# Mutating a nanobody against a fungal cupin

The target is a fungal Cupin 2 conserved barrel domain-containing protein, possibly a single domain of it: MARREKEEEVRSWGFSHVFTWADGPNAYYSPHTHNGLTTHLILKGQLTIMYPGDDAPEKETFGVGSRIDVDAGRVHEVWIGDGGCTYVIGEK

The starting nanobody, numbered sequentially: QLQLVESGGGLVQAGGSLRLSCTASGSTYSMGWFRQGPGKEREFVAVINWDGSSEYYVDSVKGRFTISRDNAKNTLYLQMNSLKSEDTAVYYCAALYIDDEDDQYWGKGTRVTVSS

Structure prediction before any mutation:
């Protein structure tokens, strides 16, 4: 299945906790952190991320094929696009 | 097409435990728990991958909640220990279908009330 192939790709990057998730349109994740380095490989749709702890935080939107890494403990905020977003998550 | 039915909610005193279940009408890929507290937006709680080998939790429940699944029964579980008043919410089961379809499916929710 295409999802398992993308999951294996993320595992090949060195991530051990790997799974696929899909959010519906305009889902929102308020500022939060992860204990380990995380990666996100976008399979469908778009998501927008911002790091409110940065000196001059700006929103950035990513689409299909993008890899988004978030450092352990880095506070981030996420908005899912109008068409939803499917992505593979990996965490160390 | 995929139907998800949660159960196990109820009234419990702070410090207590509850186990939620979610039975799916068919085979699922990733599954997870979300919750919506009074006057709050729905928030992520935990997710587990298709074979149960990877789990992820929101920080506020780590060490207290355990997600698990029994694929032979098409059932997802959430063991909730050391419950706090802030855990009061309607808990929703969510899942991806087993094939290449990317749509989420959601249950109707089960209410958990943690009293002091």
């Amino acid at each position: 299945m295409a999802r398992r192939e993308k999951e294996e790709e993320v595992r090949s990057w060195g991530f051990s906790h790997v799974f696929t998730w899909a959010d519906g349109p305009n889902a929102y994740y308020s500022p939060h952190t992860h204990n380990g380095l995380t990666t996100h490989l976008i399979l469908k749709g778009q998501l927008t991320i911002m790091y409110p702890g940065d000196d001059a935080p700006e929103k950035e939107t990513f689409g299909v094929g993008s890899r988004i890494d978030v450092d352990a403990g880095r506070v981030h905020e996420v908005w899912i696009g109008d068409g939803g977003c499917t992505y593979v998550i990996g965490e160390k | 097409q995929l139907q998800l039915v949660e159960s196990g909610g109820g009234l419990v005193q702070a410090g207590g435990s509850l186990r939620l279940s979610c039975t799916a009408s068919g085979s699922t890929y990733s599954m997870g728990w979300f919750r919506q507290g009074p006057g709050k937006e729905r928030e992520f709680v935990a997710v587990i991958n298709w074979d149960g080998s990877s789990e992820y939790y929101v920080d506020s429940v780590k060490g207290r909640f355990t997600i698990s699944r029994d694929n032979a029964k098409n059932t997802l579980y959430l063991q909730m220990n050391s419950l706090k008043s802030e855990d009061t919410a309607v808990y929703y089961c969510a899942a991806l279908y087993i094939d290449d379809e990317d749509d989420q499916y959601w249950g109707k929710g089960t209410r958990v009330t943690v009293s002091s």

All structures and outcomes here come from computation, not experiment.

## Step 1: Y29→K, S30→T, D102→E

Binder Y29 hydrogen-bonds to target E7, S30 bonds to target T20's backbone, and D102 forms a salt bridge with target K44. What does replacing them do?

Prediction: The variant ranks far lower, with no reliable pose. Losing the aromatic ring may matter, but the mutations cannot be separated. The start remains the template, the best design so far.

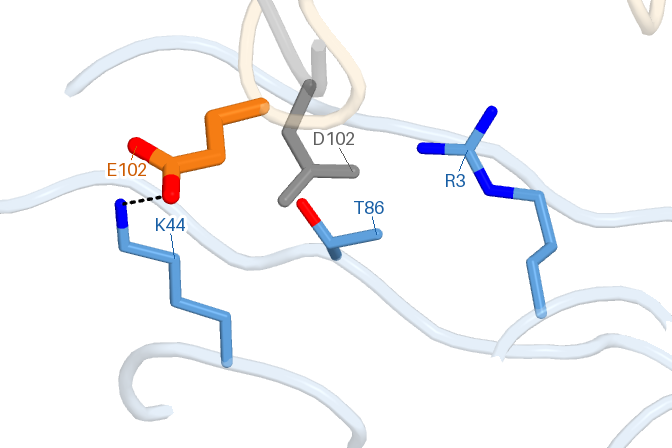
D102→E near target R3, K44 and T86, with the old side chain gray, the new orange and target residues blue. Here and below, any dashes link polar atoms that lie close in one sampled model; some don't hold up in repeat predictions, and the text doesn't count them.

## Step 2: E55→Q, L96→F, Q104→H

Binder E55 grazes target H17, L96 rests against target T20, W21 and A22, and Q104 bonds to the target backbone at A22 and G24. How does this variant rank?

Prediction: It ranks lower, and its placement is uncertain. The new rings may fit poorly along the target strand.

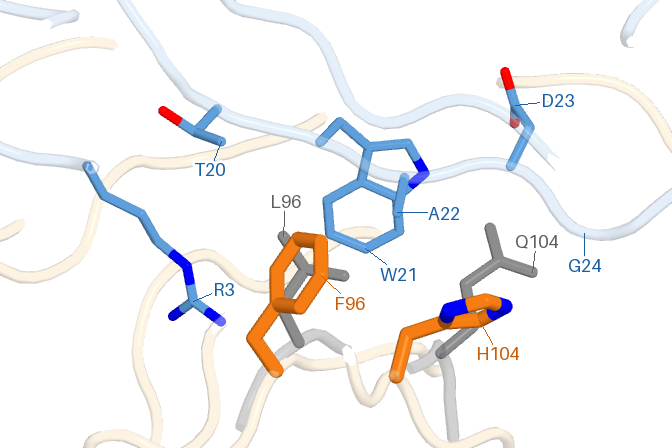
L96→F and Q104→H along target T20 to G24.

## Step 3: S30→E, G32→E, V47→L

All three binder residues touch target W21, G32 only faintly, and V47 also meets target F19. What follows from enlarging them?

Prediction: The set is computed to be strongly unfavorable, leaving no dependable pose. Burying carboxylates beside aromatic rings is probably costly.

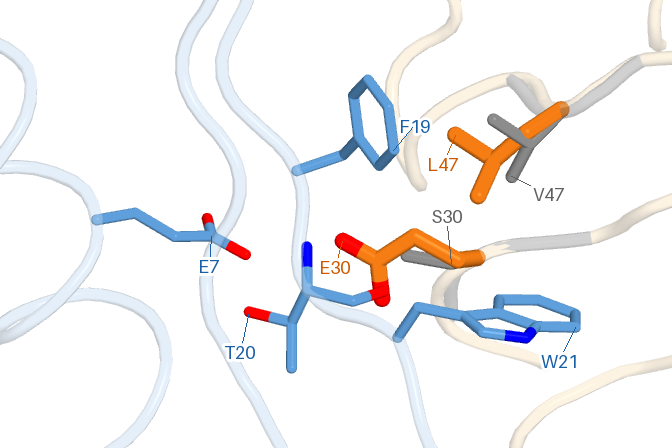
S30→E and V47→L overlaid on the template's pose, near target F19 and W21.

## Step 4: N49→S, E55→K, L96→N

Binder N49 contacts target F19, E55 skims target H17, and L96 lies along target T20 to A22. Where does this combination land?

Prediction: It ranks lower. Without a trustworthy pose, contacts cannot explain why.

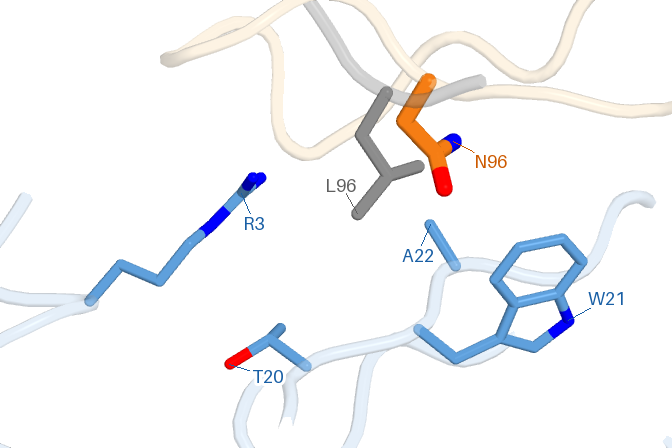
L96→N beside target R3, T20, W21 and A22.

## Step 5: S30→P, L96→N, I98→L

Binder S30 and L96 both contact target T20 and W21, while I98's backbone bonds to target R3. What is the effect?

Prediction: The variant ranks higher and becomes the template. P30 sits against target F19 and W21, N96 hydrogen-bonds to target A22's backbone, and L98 has no persistent contact in this model. Proline's nonpolar ring plausibly suits the aromatic pair. L96→N also appeared in step 4, so the accompanying mutations matter.

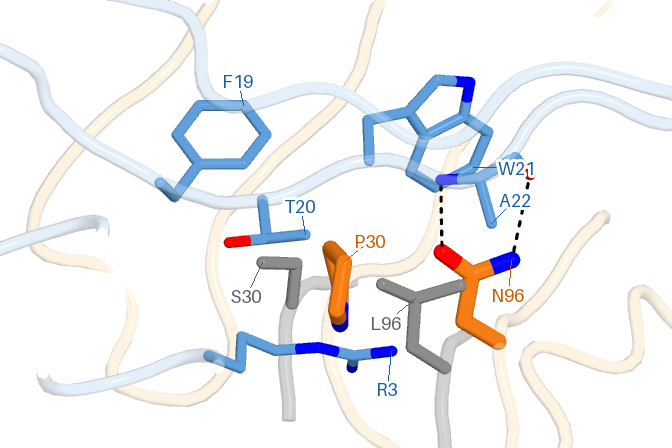
L96→N and S30→P with target F19, W21 and A22.

## Step 6: N49→S, W50→E, S53→T

Binder N49 leans on target F19, while W50 and S53 have no lasting contacts in this template. How do their replacements fare?

Prediction: They are predicted to be beneficial, and all are kept. S49 retains target F19, T53 brushes target H17, and E50 forms a salt bridge with target R3. That charge pairing may contribute, though it is not tested alone.

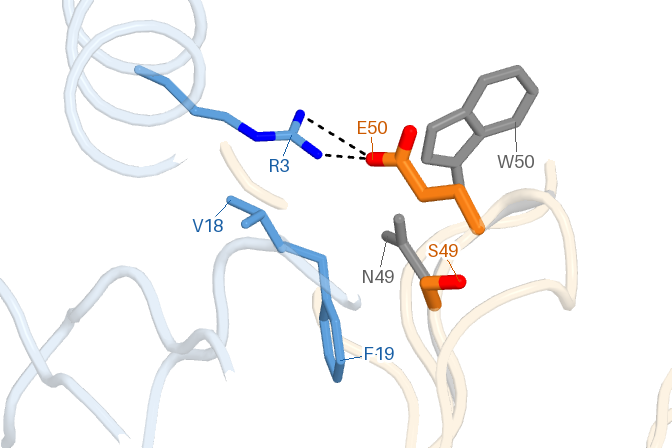
N49→S and W50→E near target R3, V18 and F19.

## Step 7: M31→G, Y56→R, N96→G

Binder Y56 packs against target F19 and I89 and bonds to the target backbone at H17 and E91. M31 grazes target W21, and N96 bonds to target A22. What happens when they change?

Prediction: The result is computed to be highly unfavorable, with no credible pose. Arginine may mimic the ring poorly, and the glycines may loosen the binder.

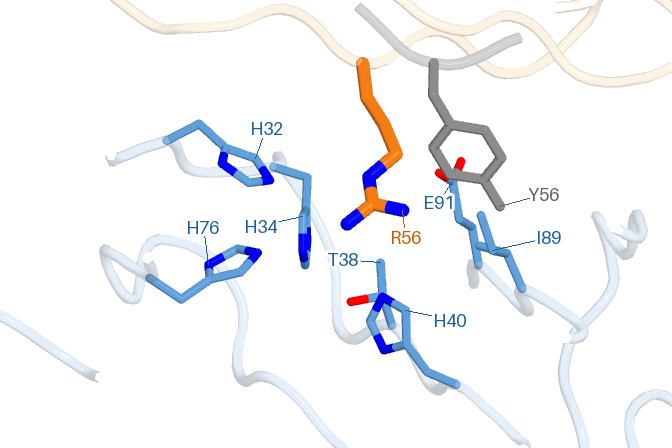
Y56→R among target H32, H34, I89 and E91.

## Step 8: Y56→R, N96→D, L98→I

Binder Y56 and N96 hold the same backbone bonds, and L98 now lies against target R3 and T20. How does arginine do in this company?

Prediction: This design also ranks far lower and cannot be placed reliably. Suspicion falls on the shared Y56→R, but both variants also replace N96.

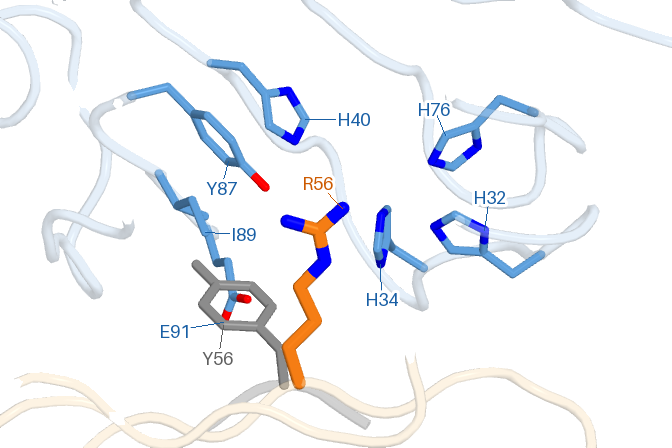
Y56→R near target H34, Y87, I89 and E91.

## Step 9: S54→R, Y56→N, L98→D, D102→P

Binder S54 and Y56 cover target H17 and F19, L98 meets target R3 and T20, and D102 pairs with target K44. What do these mutations bring?

Prediction: They are predicted to be severely deleterious, and the pose is unresolved. Removing both an aromatic ring and a salt bridge is a plausible cause.

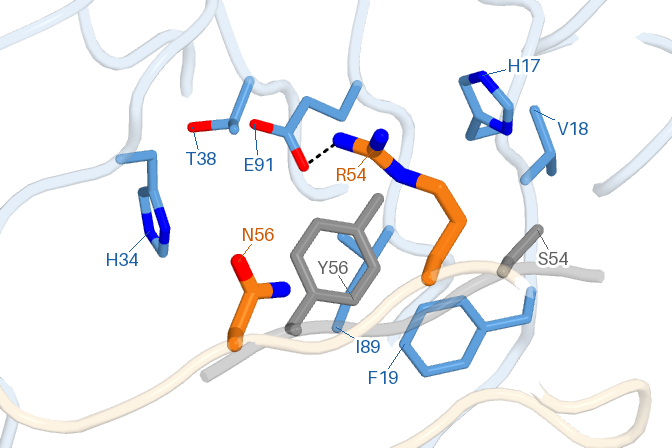
Y56→N and S54→R by target H17, F19, I89 and E91.

## Step 10: S49→Y, T53→Q, N96→E, D102→L

Binder S49 touches target F19, T53 skims target H17, N96 bonds to target A22, and D102 engages target K44 and T86. Which way does the ranking go?

Prediction: The variant ranks much lower, without a convincing pose. Tyrosine may crowd target F19, and leucine cannot reproduce aspartate's polar bonds.

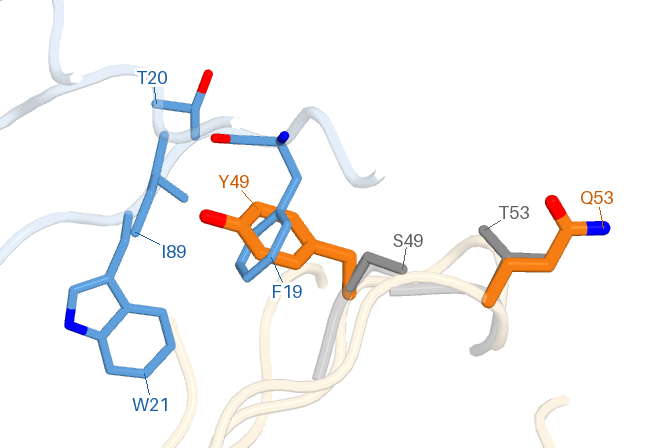
S49→Y and T53→Q superimposed on the template's pose, near target F19, W21 and I89.

## Step 11: S49→H, Y56→M, D102→S

Binder S49 and Y56 share target F19, and D102 bonds to target K44 and T86. How does this trio compare?

Prediction: It is computed to be unfavorable. H49 gains a hydrogen bond to target E7. M56 still meets target F19 and I89 but lacks tyrosine's bonds, and S102 makes no stable contact. The lost polar interactions probably outweigh the gain.

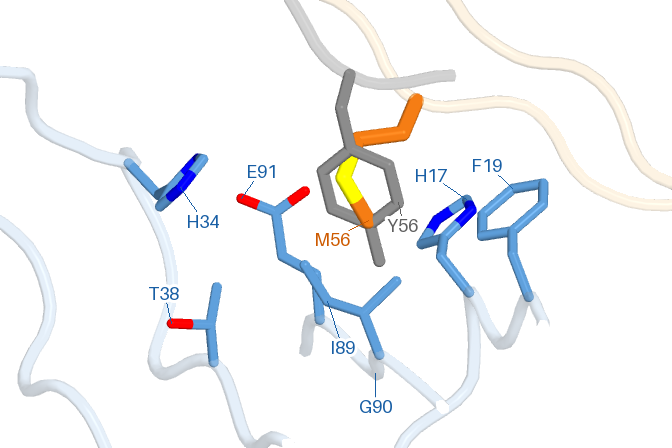
Y56→M with target H17, F19, I89 and E91.

## Step 12: S49→N, S54→H, N96→S

Binder S49 and S54 adjoin target F19, S54 also meets target H17, and N96 bonds to target A22. What comes of these polar exchanges?

Prediction: The design ranks far lower. N49 and S96 preserve their predecessors' contacts, and H54 bonds to target E91, but binder Y56 loses both bonds to the target backbone. The larger residue at 54 may displace it.

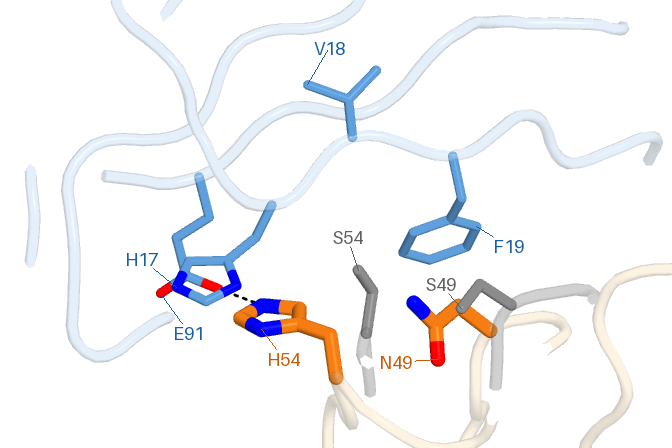
S54→H and S49→N beside target H17, F19 and E91.

## Step 13: M31→F, I48→L, S49→H, S54→R

Binder M31 and I48 lightly touch target W21 and F19 respectively, while S49 and S54 rest on target F19. What does this set do?

Prediction: It is predicted to be strongly deleterious, yielding no reliable pose. Crowding around target F19 is one possibility, and disturbed packing within the nanobody is another.

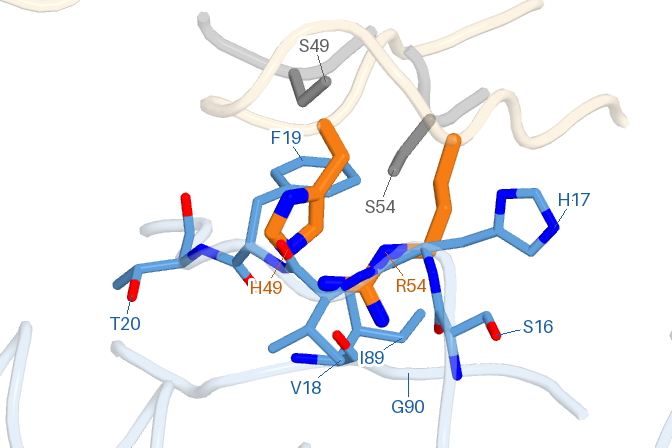
S54→R and S49→H overlaid on the template's pose, near target H17, F19 and I89.

## Step 14: P30→A, S54→I, E101→I, Q104→L

Binder P30 and S54 contact target F19, E101 grazes target K44, and Q104 bonds to target A22 and G24. How do aliphatic replacements perform?

Prediction: They rank far lower. A30 keeps proline's partners, I54 adds target V18, and I101 reaches target R3. However, L104 and Y56 make no bonds to the target backbone, and the added packing apparently cannot compensate.

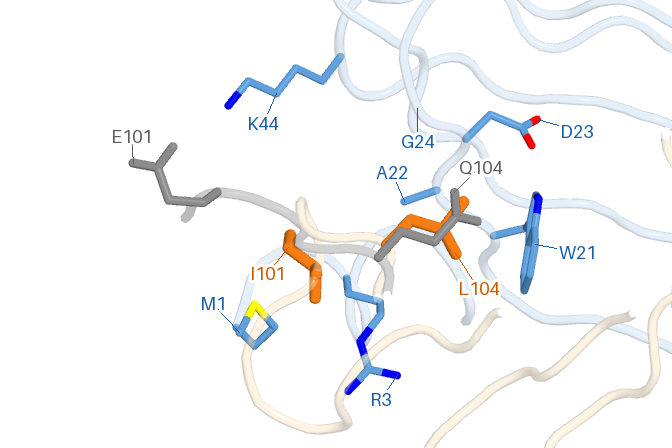
Q104→L and E101→I near target R3, W21, D23 and K44.

## Step 15: S54→A, Y97→D, E101→D, D103→K

Binder S54 abuts target H17 and F19, E101 hardly reaches target K44, and Y97 and D103 lack steady partners. What is the outcome?

Prediction: The mutations are computed to be favorable, and all enter the template. A54 keeps serine's contacts, D97 and K103 remain unengaged, and D101 joins D102 in pairing with target K44. That added salt bridge may explain the gain, though no mutation is isolated.

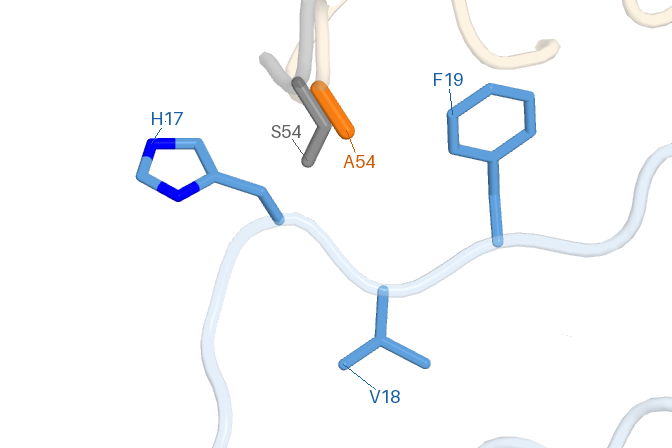
S54→A beside target H17, V18 and F19.

## Step 16: E50→W, T53→S, L98→I

Binder E50 now sits near the like-charged target E7, T53 brushes target H17, and L98 contacts target R3 and T20. What does restoring the starting residues do?

Prediction: The reversion ranks far lower. S53's backbone bonds to target H17, but W50 finds no stable partner, I98 loses target T20, and Y56 stops packing against target H17. Lost packing may outweigh any relief of repulsion.

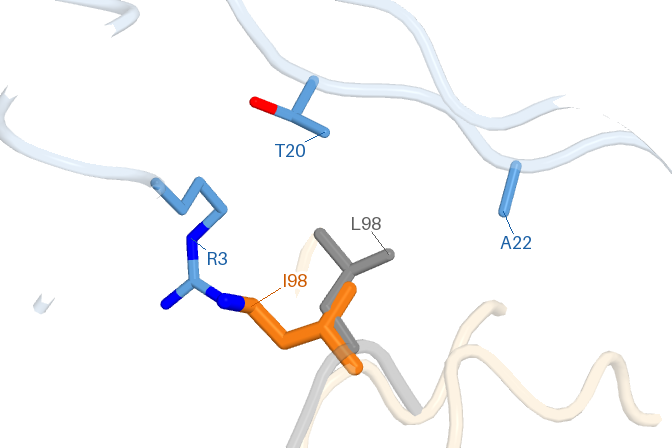
L98→I with target R3, T20 and A22.

## Step 17: P30→A, A54→I, E55→K, Q104→L

Binder P30 and A54 touch target F19, E55 has no regular contact, and Q104 bonds to target A22 and G24. How is this combination judged?

Prediction: It is predicted to be deleterious. I54 adds target V18, but Y56 loses target H17, and L104 trades backbone bonds for contact with target W21. As in step 14, the hydrogen bonds seem worth more.

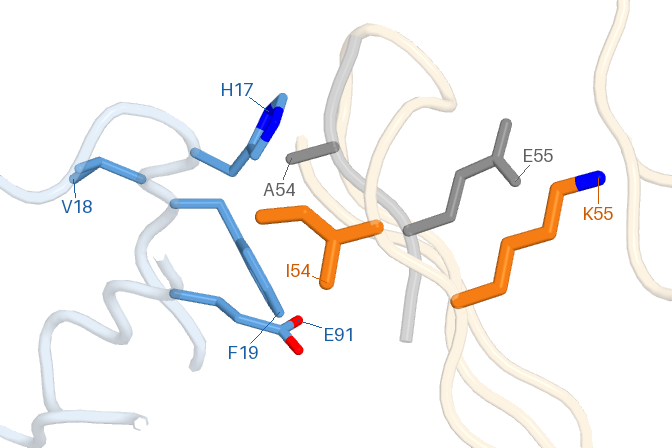
A54→I and E55→K near target H17, V18, F19 and E91.

## Step 18: P30→Q, G32→P, D99→S, Q104→G

Binder P30 and, marginally, G32 meet target W21. D99 has no consistent partner, and Q104 bonds to the target backbone. Where does this variant stand?

Prediction: It ranks much lower, with its placement in doubt. Proline at 32 could distort a binder strand, and glycine cannot supply glutamine's side-chain bonds.

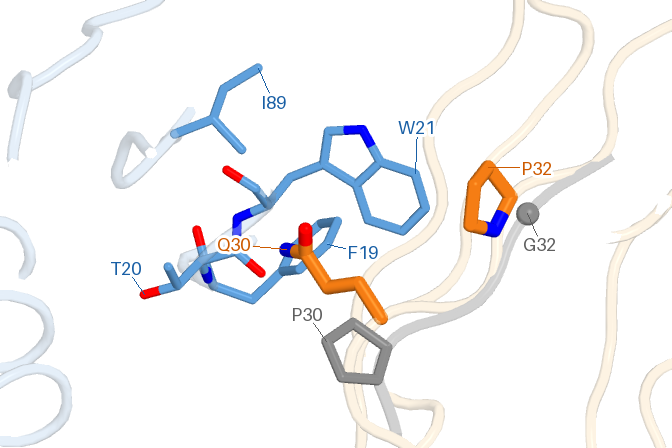
P30→Q and G32→P superimposed on the template's pose, near target F19 and W21.

## Step 19: P30→A, A54→M, N96→H

Binder P30 lies on target F19 and W21, A54 on target H17 and F19, and N96 on target W21 and A22. What results from these swaps?

Prediction: They are computed to be very unfavorable. A30 and H96 retain those contacts and M54 adds target V18, but Y56 again loses target H17. Bulk at 54 is a recurring suspect, although losing proline may also count.

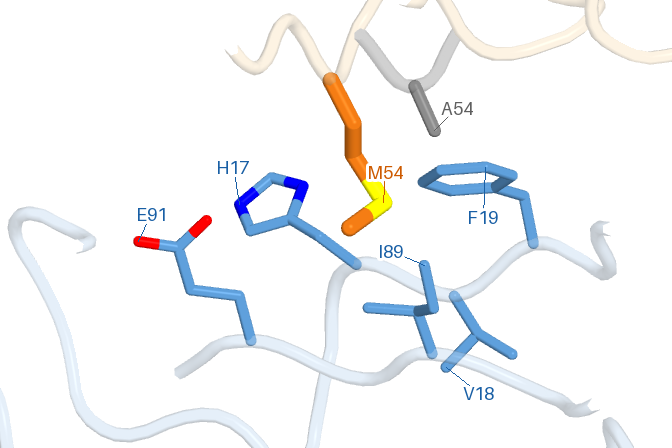
A54→M among target H17, V18, F19 and E91.

## What the target wants

The best design comes from step 15 and ranks far higher than the start. It carries S30→P, N49→S, W50→E, S53→T, S54→A, L96→N, Y97→D, I98→L, E101→D and D103→K.

Its sequence: QLQLVESGGGLVQAGGSLRLSCTASGSTYPMGWFRQGPGKEREFVAVISEDGTAEYYVDSVKGRFTISRDNAKNTLYLQMNSLKSEDTAVYYCAANDLDDDDKQYWGKGTRVTVSS

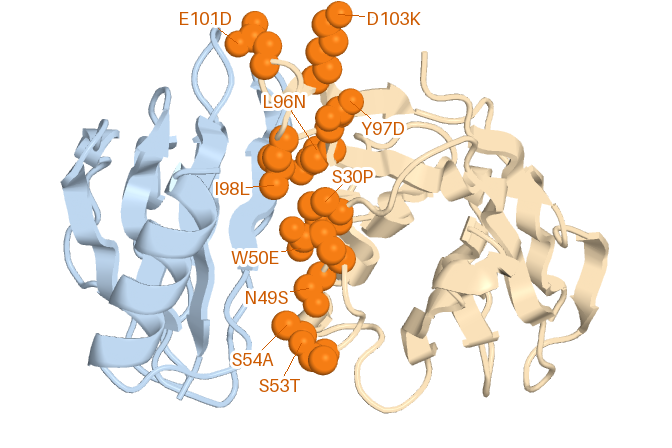
The final complex, with the target pale blue, the binder pale orange and mutated side chains as orange spheres.

The predictions favor nonpolar cover for target F19 and W21, supplied by binder P30, F34 and V47, with small neighbors at 49 and 54 and leucine at 98 against target R3 and T20. They also favor side chains that hydrogen-bond to the target backbone: Y56 to target H17 and E91, N96 to target A22, and Q104 to target A22 and G24. Aspartates at binder 101 and 102 complement target K44.

They argue against enlarging binder residue 54, replacing Y56 or D102, and exchanging Q104's hydrogen bonds for hydrophobic contact. Every variant with such a mutation ranks lower, but because mutations always come in groups, each preference remains an inference.